Researcher: How does a binder cover exposed hydrophobic side chains while also satisfying the charged ones around them? That is the problem at this site on an anti-sigma factor antagonist from Chloroflexota.

The target is: MKLISERKGAVLVISFAEEGGLEASNVMDFRESVMELLKEGDKVVLDLGRVNFVDSSGLGAIVALGRSLSRGGGELRLASVTPHVRTVFELTRLHRAFEIYDTVEEAVASFGTD

The starting three-helix minibinder is: SELEYQKRMLKPYENHPEYPELIRLLIEFNKALDAGDEAAFDKYTAQFVDLFGKIKADVMEQRKRELQ

In silico complex, binder last:
Amino acid sequence: MKLISERKGAVLVISFAEEGGLEASNVMDFRESVMELLKEGDKVVLDLGRVNFVDSSGLGAIVALGRSLSRGGGELRLASVTPHVRTVFELTRLHRAFEIYDTVEEAVASFGTD
Amino acid sequence: SELEYQKRMLKPYENHPEYPELIRLLIEFNKALDAGDEAAFDKYTAQFVDLFGKIKADVMEQRKRELQ
Repeated sequence: MKLISERKGAVLVISFAEEGGLEASNVMDFRESVMELLKEGDKVVLDLGRVNFVDSSGLGAIVALGRSLSRGGGELRLASVTPHVRTVFELTRLHRAFEIYDTVEEAVASFGTD
Repeated sequence: SELEYQKRMLKPYENHPEYPELIRLLIEFNKALDAGDEAAFDKYTAQFVDLFGKIKADVMEQRKRELQ
């Protein structure tokens, strides 16, 4: 799976090159690609604007990323969550476990507010 | 309640044959979360998400047939 990354100040923004799902068939590629981009202690915005579907594997990968970043002294924040994925987060109560922003710009700015 | 909020989001799917199982998984997931049972939470969340995906796909397919 192809990811796009950009550093906006101290924040690493990760997004998806193509629209699609995050699911069992591609989740290992997602995990490997993200691991190649991360540095210890990174503050990360995951831009979910091109992710229109998640299964249990995809959801688990997002949760695992958040846990991994927290253990490393960083943090994961989410941006541009699409309607179906938002519904999955709300139904599983994970919308309370992450800071979720309408836009990447808002999510990046949130790391600058103490 | 949290279950009532979740049910409102699931109203479009309430007539699906597997809807009762979807609600059962929500109840078990909510119990696991409230009890701090991480293993049960992970298990029921996974089952819920995958069943919900199946139910949504079934409903979407039925709507396509109705529009033909």

Modeller: The target offers Val88, Leu91 and Thr92 for packing, with Glu90, Arg67 and Arg93 as charged partners. All structures and binding changes here are computed, not measured.

Researcher: The first step is Leu33Val, in binder helix 2, where leucine rests against target Arg93.

Modeller: The prediction is essentially unchanged, so leucine stays. Valine still meets Arg93, suggesting that a shorter side chain suffices for that contact.

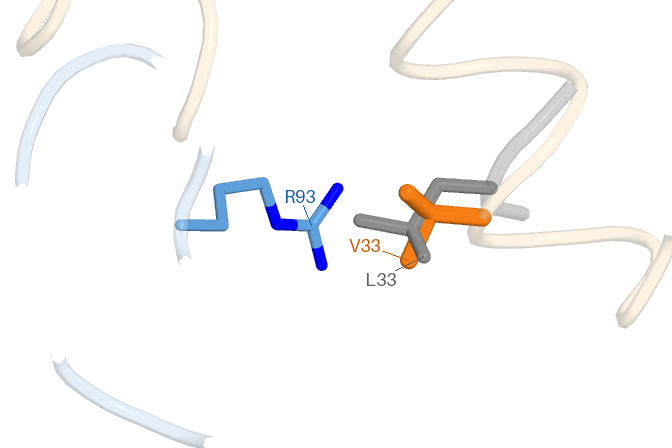
Leu33Val beside target Arg93, with the old side chain gray, the new one orange and target residues blue. Here and below, any dashes link polar atoms that lie close in one sampled model; the text counts only contacts that most of the models share.

Researcher: What about Glu2Arg+Val49Phe? Glu2, in helix 1, touches target Arg93; Val49, in helix 3, meets target Asp55, Ser56 and Val88.

Modeller: The modelled interaction gets far weaker, with no reliable placement of the binder. Phenylalanine may be too bulky, or arginine may repel Arg93; the two effects cannot be separated.

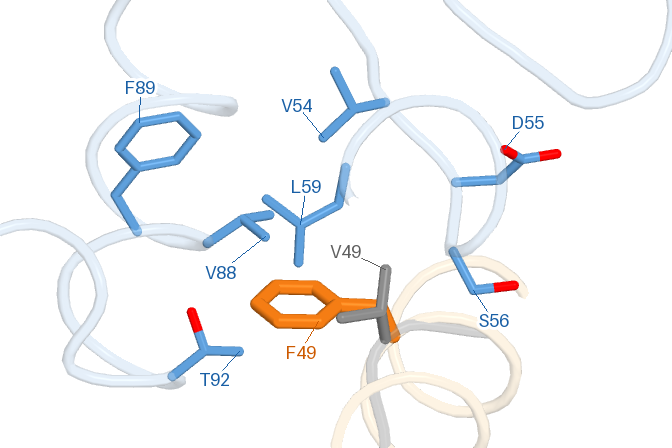
Val49Phe overlaid on the earlier pose, near target Asp55, Ser56 and Val88.

Researcher: And Thr45Val, in helix 3, where threonine lies against target Thr92?

Modeller: It comes out ahead in the prediction and becomes the best design so far. Valine keeps that contact with a methyl in place of a hydroxyl, which probably makes it easier to bury.

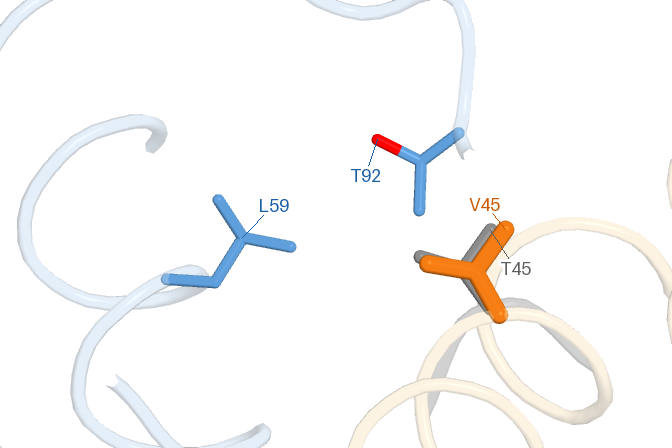
Thr45Val with target Leu59 and Thr92.

Researcher: Building on that, what does Leu10Gln do? This helix 1 leucine touches target Leu91.

Modeller: The predicted effect is strongly negative, and the binding geometry becomes uncertain. A polar amide is probably a poor partner for Leu91.

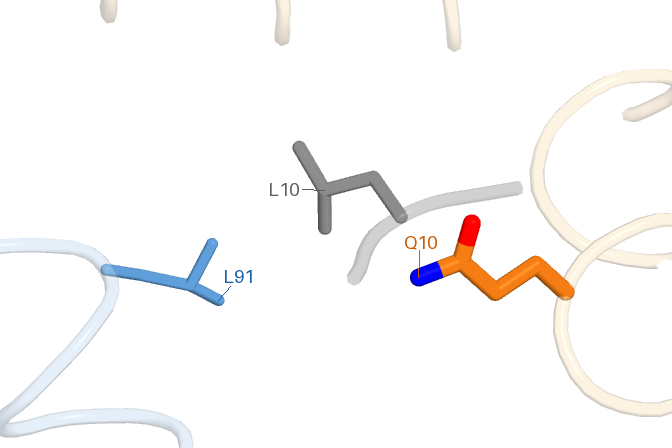
Leu10Gln overlaid on the earlier pose, beside target Leu91.

Researcher: Next is Asn30Asp+Lys56Gln. Asn30, in helix 2, grazes target Arg93; Lys56, in helix 3, lies against target His84 and hydrogen-bonds to it.

Modeller: The pair comes out behind in the prediction. Aspartate forms a salt bridge with Arg93, but glutamine hardly reaches His84, and binder Phe52 loses that histidine too. Those losses may outweigh the bridge.

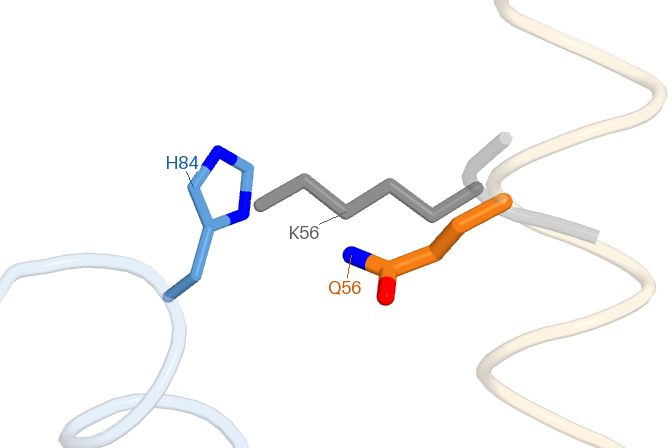
Lys56Gln beside target His84.

Researcher: What if Asn30Phe puts a ring at that glancing contact with target Arg93?

Modeller: The modelled interaction becomes much weaker, and no dependable pose emerges. A large nonpolar ring may fit badly at this polar edge.

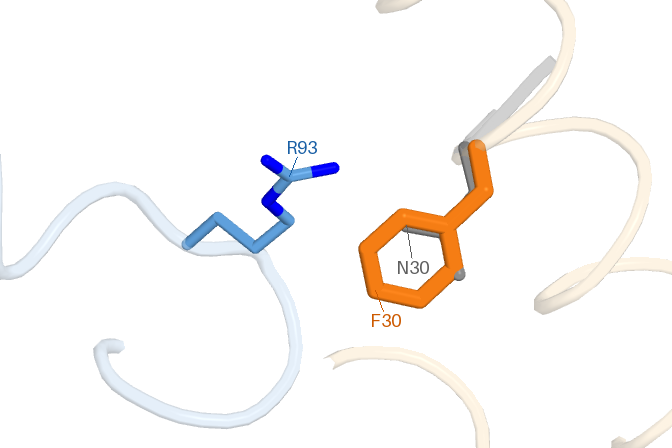
Asn30Phe overlaid on the earlier pose, near target Arg93.

Researcher: And Leu10Phe, at the contact with target Leu91?

Modeller: It falls far behind in the prediction, without a trustworthy pose. Since glutamine also fares badly, the position seems to need leucine's shape as well as its hydrophobicity.

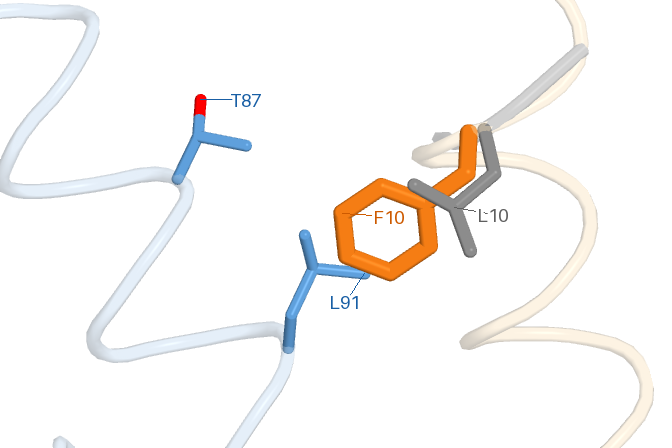
Leu10Phe overlaid on the earlier pose, with target Thr87 and Leu91.

Researcher: Phe29Lys replaces a helix 2 ring that now covers target Leu91 and Thr92. What follows?

Modeller: A large negative effect is predicted. Lysine hydrogen-bonds to the backbone of Leu91, which apparently cannot repay the lost packing and the cost of partly burying a charge.

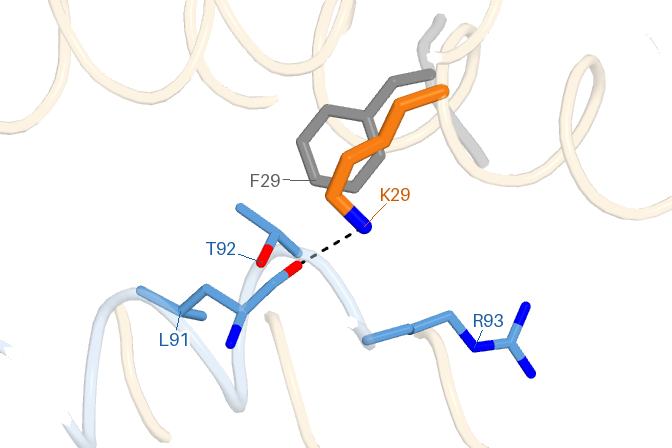
Phe29Lys with target Leu91, Thr92 and Arg93.

Researcher: Phe29Met+Leu67Asn changes the same ring, plus a helix 3 leucine with no lasting target contact.

Modeller: The prediction stays about level, and neither is kept. Methionine touches target Thr92 but not Leu91, while binder Val45 loses Thr92. A nonpolar chain seems a passable substitute for the ring.

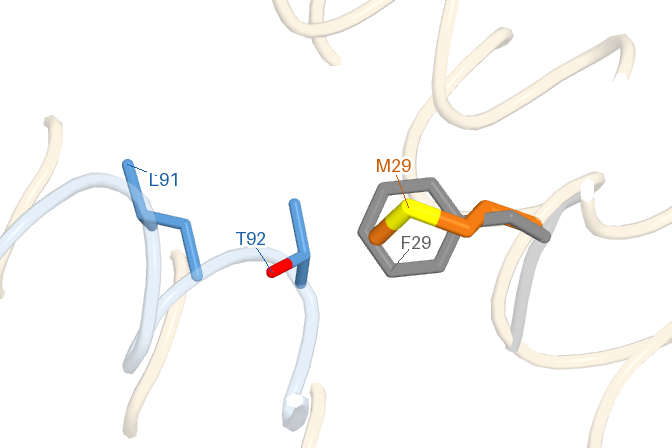
Phe29Met with target Leu91 and Thr92.

Researcher: How about Asp34Gln+Phe48Lys? Asp34, in helix 2, now only brushes target Arg93; Phe48, in helix 3, sits against target Leu91 and Thr92.

Modeller: The modelled interaction gets far weaker. Glutamine has no steady partner, lysine trades packing for a hydrogen bond to the Leu91 backbone, and binder Glu2 and Glu38 lose their salt bridges. I suspect the missing ring, though this step does not isolate it.

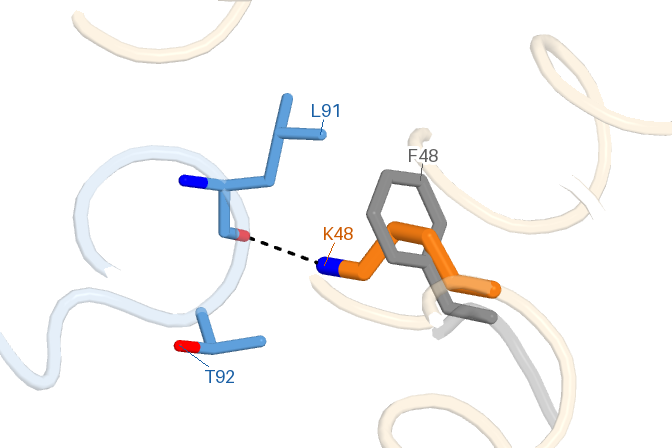
Phe48Lys with target Leu91 and Thr92.

Researcher: Then Phe48Tyr alone, against the same two target residues?

Modeller: That comes out far behind in the prediction. Tyrosine keeps both contacts, though binder Glu2 loses its bridge to target Arg93 and binder Phe52 loses target His84. The hydroxyl may be buried without a partner, or may shift the fit.

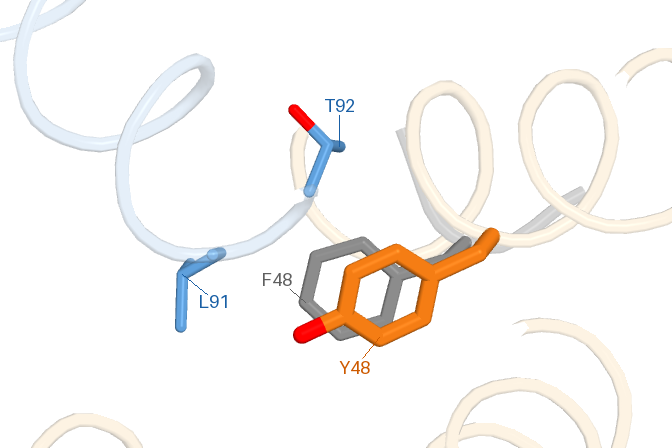
Phe48Tyr with target Leu91 and Thr92.

Researcher: What does Asn30Asp do by itself, where asparagine skims target Arg93?

Modeller: The predicted effect is neutral, so asparagine stays. Aspartate gains a salt bridge to Arg93 as binder Glu2 loses one, perhaps an even trade. This points to Lys56Gln as the liability in the earlier pair.

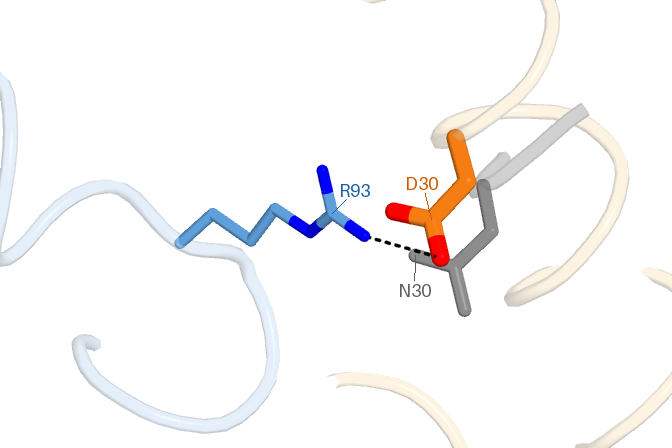
Asn30Asp beside target Arg93.

Researcher: Consider Gln6Asn+Glu38Tyr. Gln6, in helix 1, hydrogen-bonds to the backbone of target Leu91; Glu38, in helix 3, pairs with target Arg67.

Modeller: The modelled interaction is much weaker. Asparagine touches Leu91 without the hydrogen bond, tyrosine finds no stable contact, and binder Tyr5 and Met9 lose target Glu90. Either the shorter reach or the missing charge could be responsible.

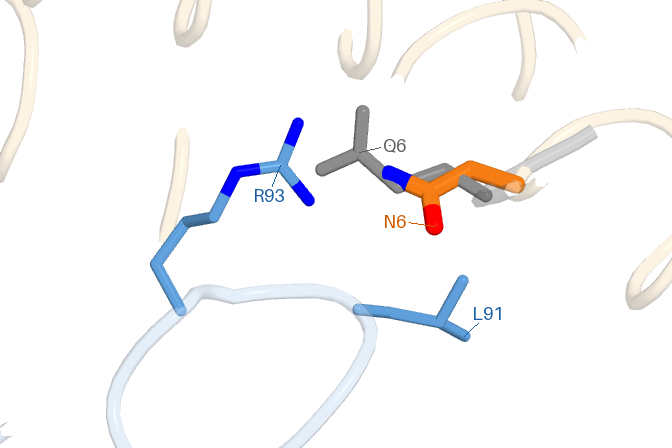
Gln6Asn with target Leu91 and Arg93.

Researcher: And Val45Met, where the adopted valine meets target Thr92?

Modeller: The predicted effect is negative. Methionine reaches target Leu59 as well as Thr92, but binder Phe52 loses target His84. The longer chain may nudge helix 3 out of position.

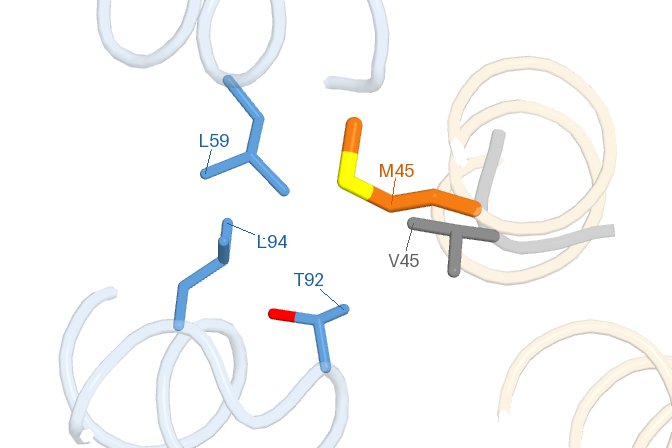
Val45Met with target Leu59, Thr92 and Leu94.

Researcher: Asn30Phe+Glu38Gln alters both the faint contact with target Arg93 and the salt bridge to target Arg67. How does it fare?

Modeller: It lands far behind in the prediction. Phenylalanine leans on Arg93, glutamine scarcely meets Arg67, and binder Tyr5 and Gln6 lose their original hydrogen bonds. Asn30Phe alone is already very costly, so the share due to Glu38Gln is unclear.

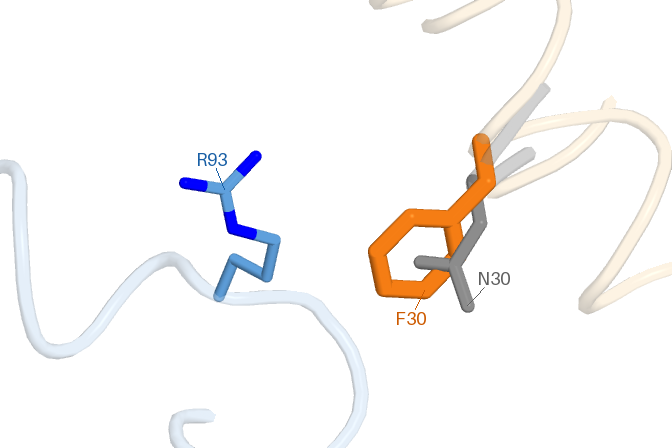
Asn30Phe beside target Arg93.

Researcher: What about Leu33His, where leucine lies along target Arg93?

Modeller: The modelled interaction gets stronger, making this the best design so far. Histidine keeps the packing and adds a hydrogen bond to Arg93, which also gains binder Phe29 while losing its bridge to binder Glu2. A polar ring plausibly suits both arginine's hydrocarbon stem and its charged tip.

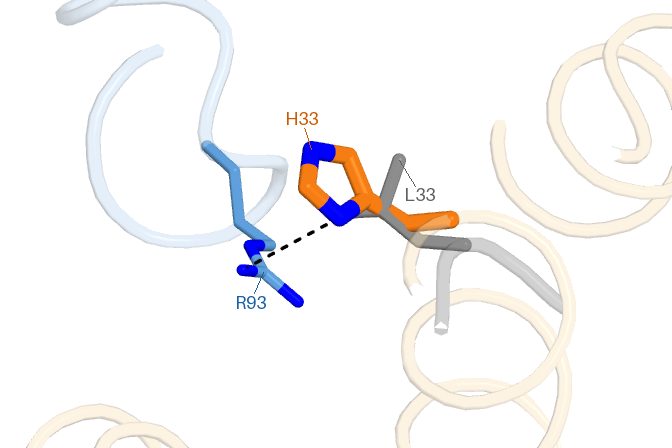
Leu33His beside target Arg93.

Researcher: On that design, take Phe41Tyr+Asp42Met in helix 3. Phe41 lightly touches target Thr92 and Leu94; Asp42 forms a salt bridge with target Arg67.

Modeller: The predicted effect is positive, and both are kept. Tyrosine hydrogen-bonds to the Thr92 backbone and settles against Leu94, while methionine gives up the bridge for contact with target Val63. Either or both could supply the gain.

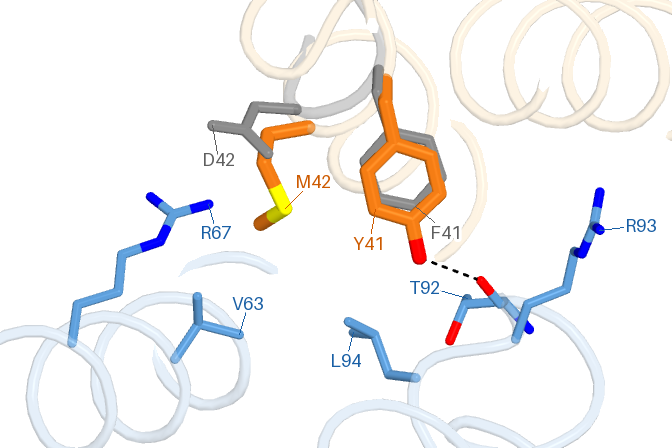
Phe41Tyr+Asp42Met with target Val63, Arg67, Thr92 and Leu94.

Researcher: Which design is best overall?

Modeller: The one carrying Leu33His+Phe41Tyr+Asp42Met+Thr45Val. It comes out far ahead of the start in the prediction, with a confidently modelled interface.

Its sequence is: SELEYQKRMLKPYENHPEYPELIRLLIEFNKAHDAGDEAAYMKYVAQFVDLFGKIKADVMEQRKRELQ

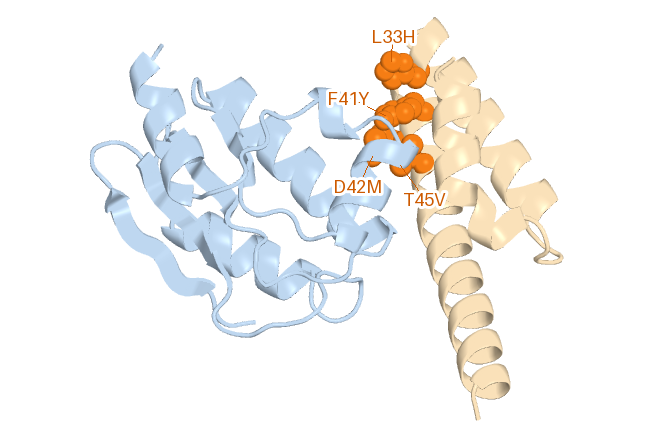
The final complex, with the target pale blue, the binder pale orange and side chains that differ from the start as orange spheres.

Researcher: So what does this target want from a binder?

Modeller: The predictions favor closely fitted nonpolar cover over target Leu91 and Thr92: on the binder, leucine at 10, phenylalanine at 48, valine at 45, and phenylalanine or methionine at 29. Binder Val49 and Phe52 extend that cover to target Val88.

Around it, they favor binder Gln6 and Tyr41 bonding to the target backbone, His33 meeting target Arg93, Lys56 reaching target His84, Glu38 pairing with target Arg67, and Met42 touching target Val63. Of these, only His33 has support from a single replacement.

They argue against polar or charged groups in the nonpolar center, even a hydroxyl at binder position 48, and against extra bulk at 10, 30, 45 and possibly 49. A new hydrogen bond appears most useful when the packing around it survives.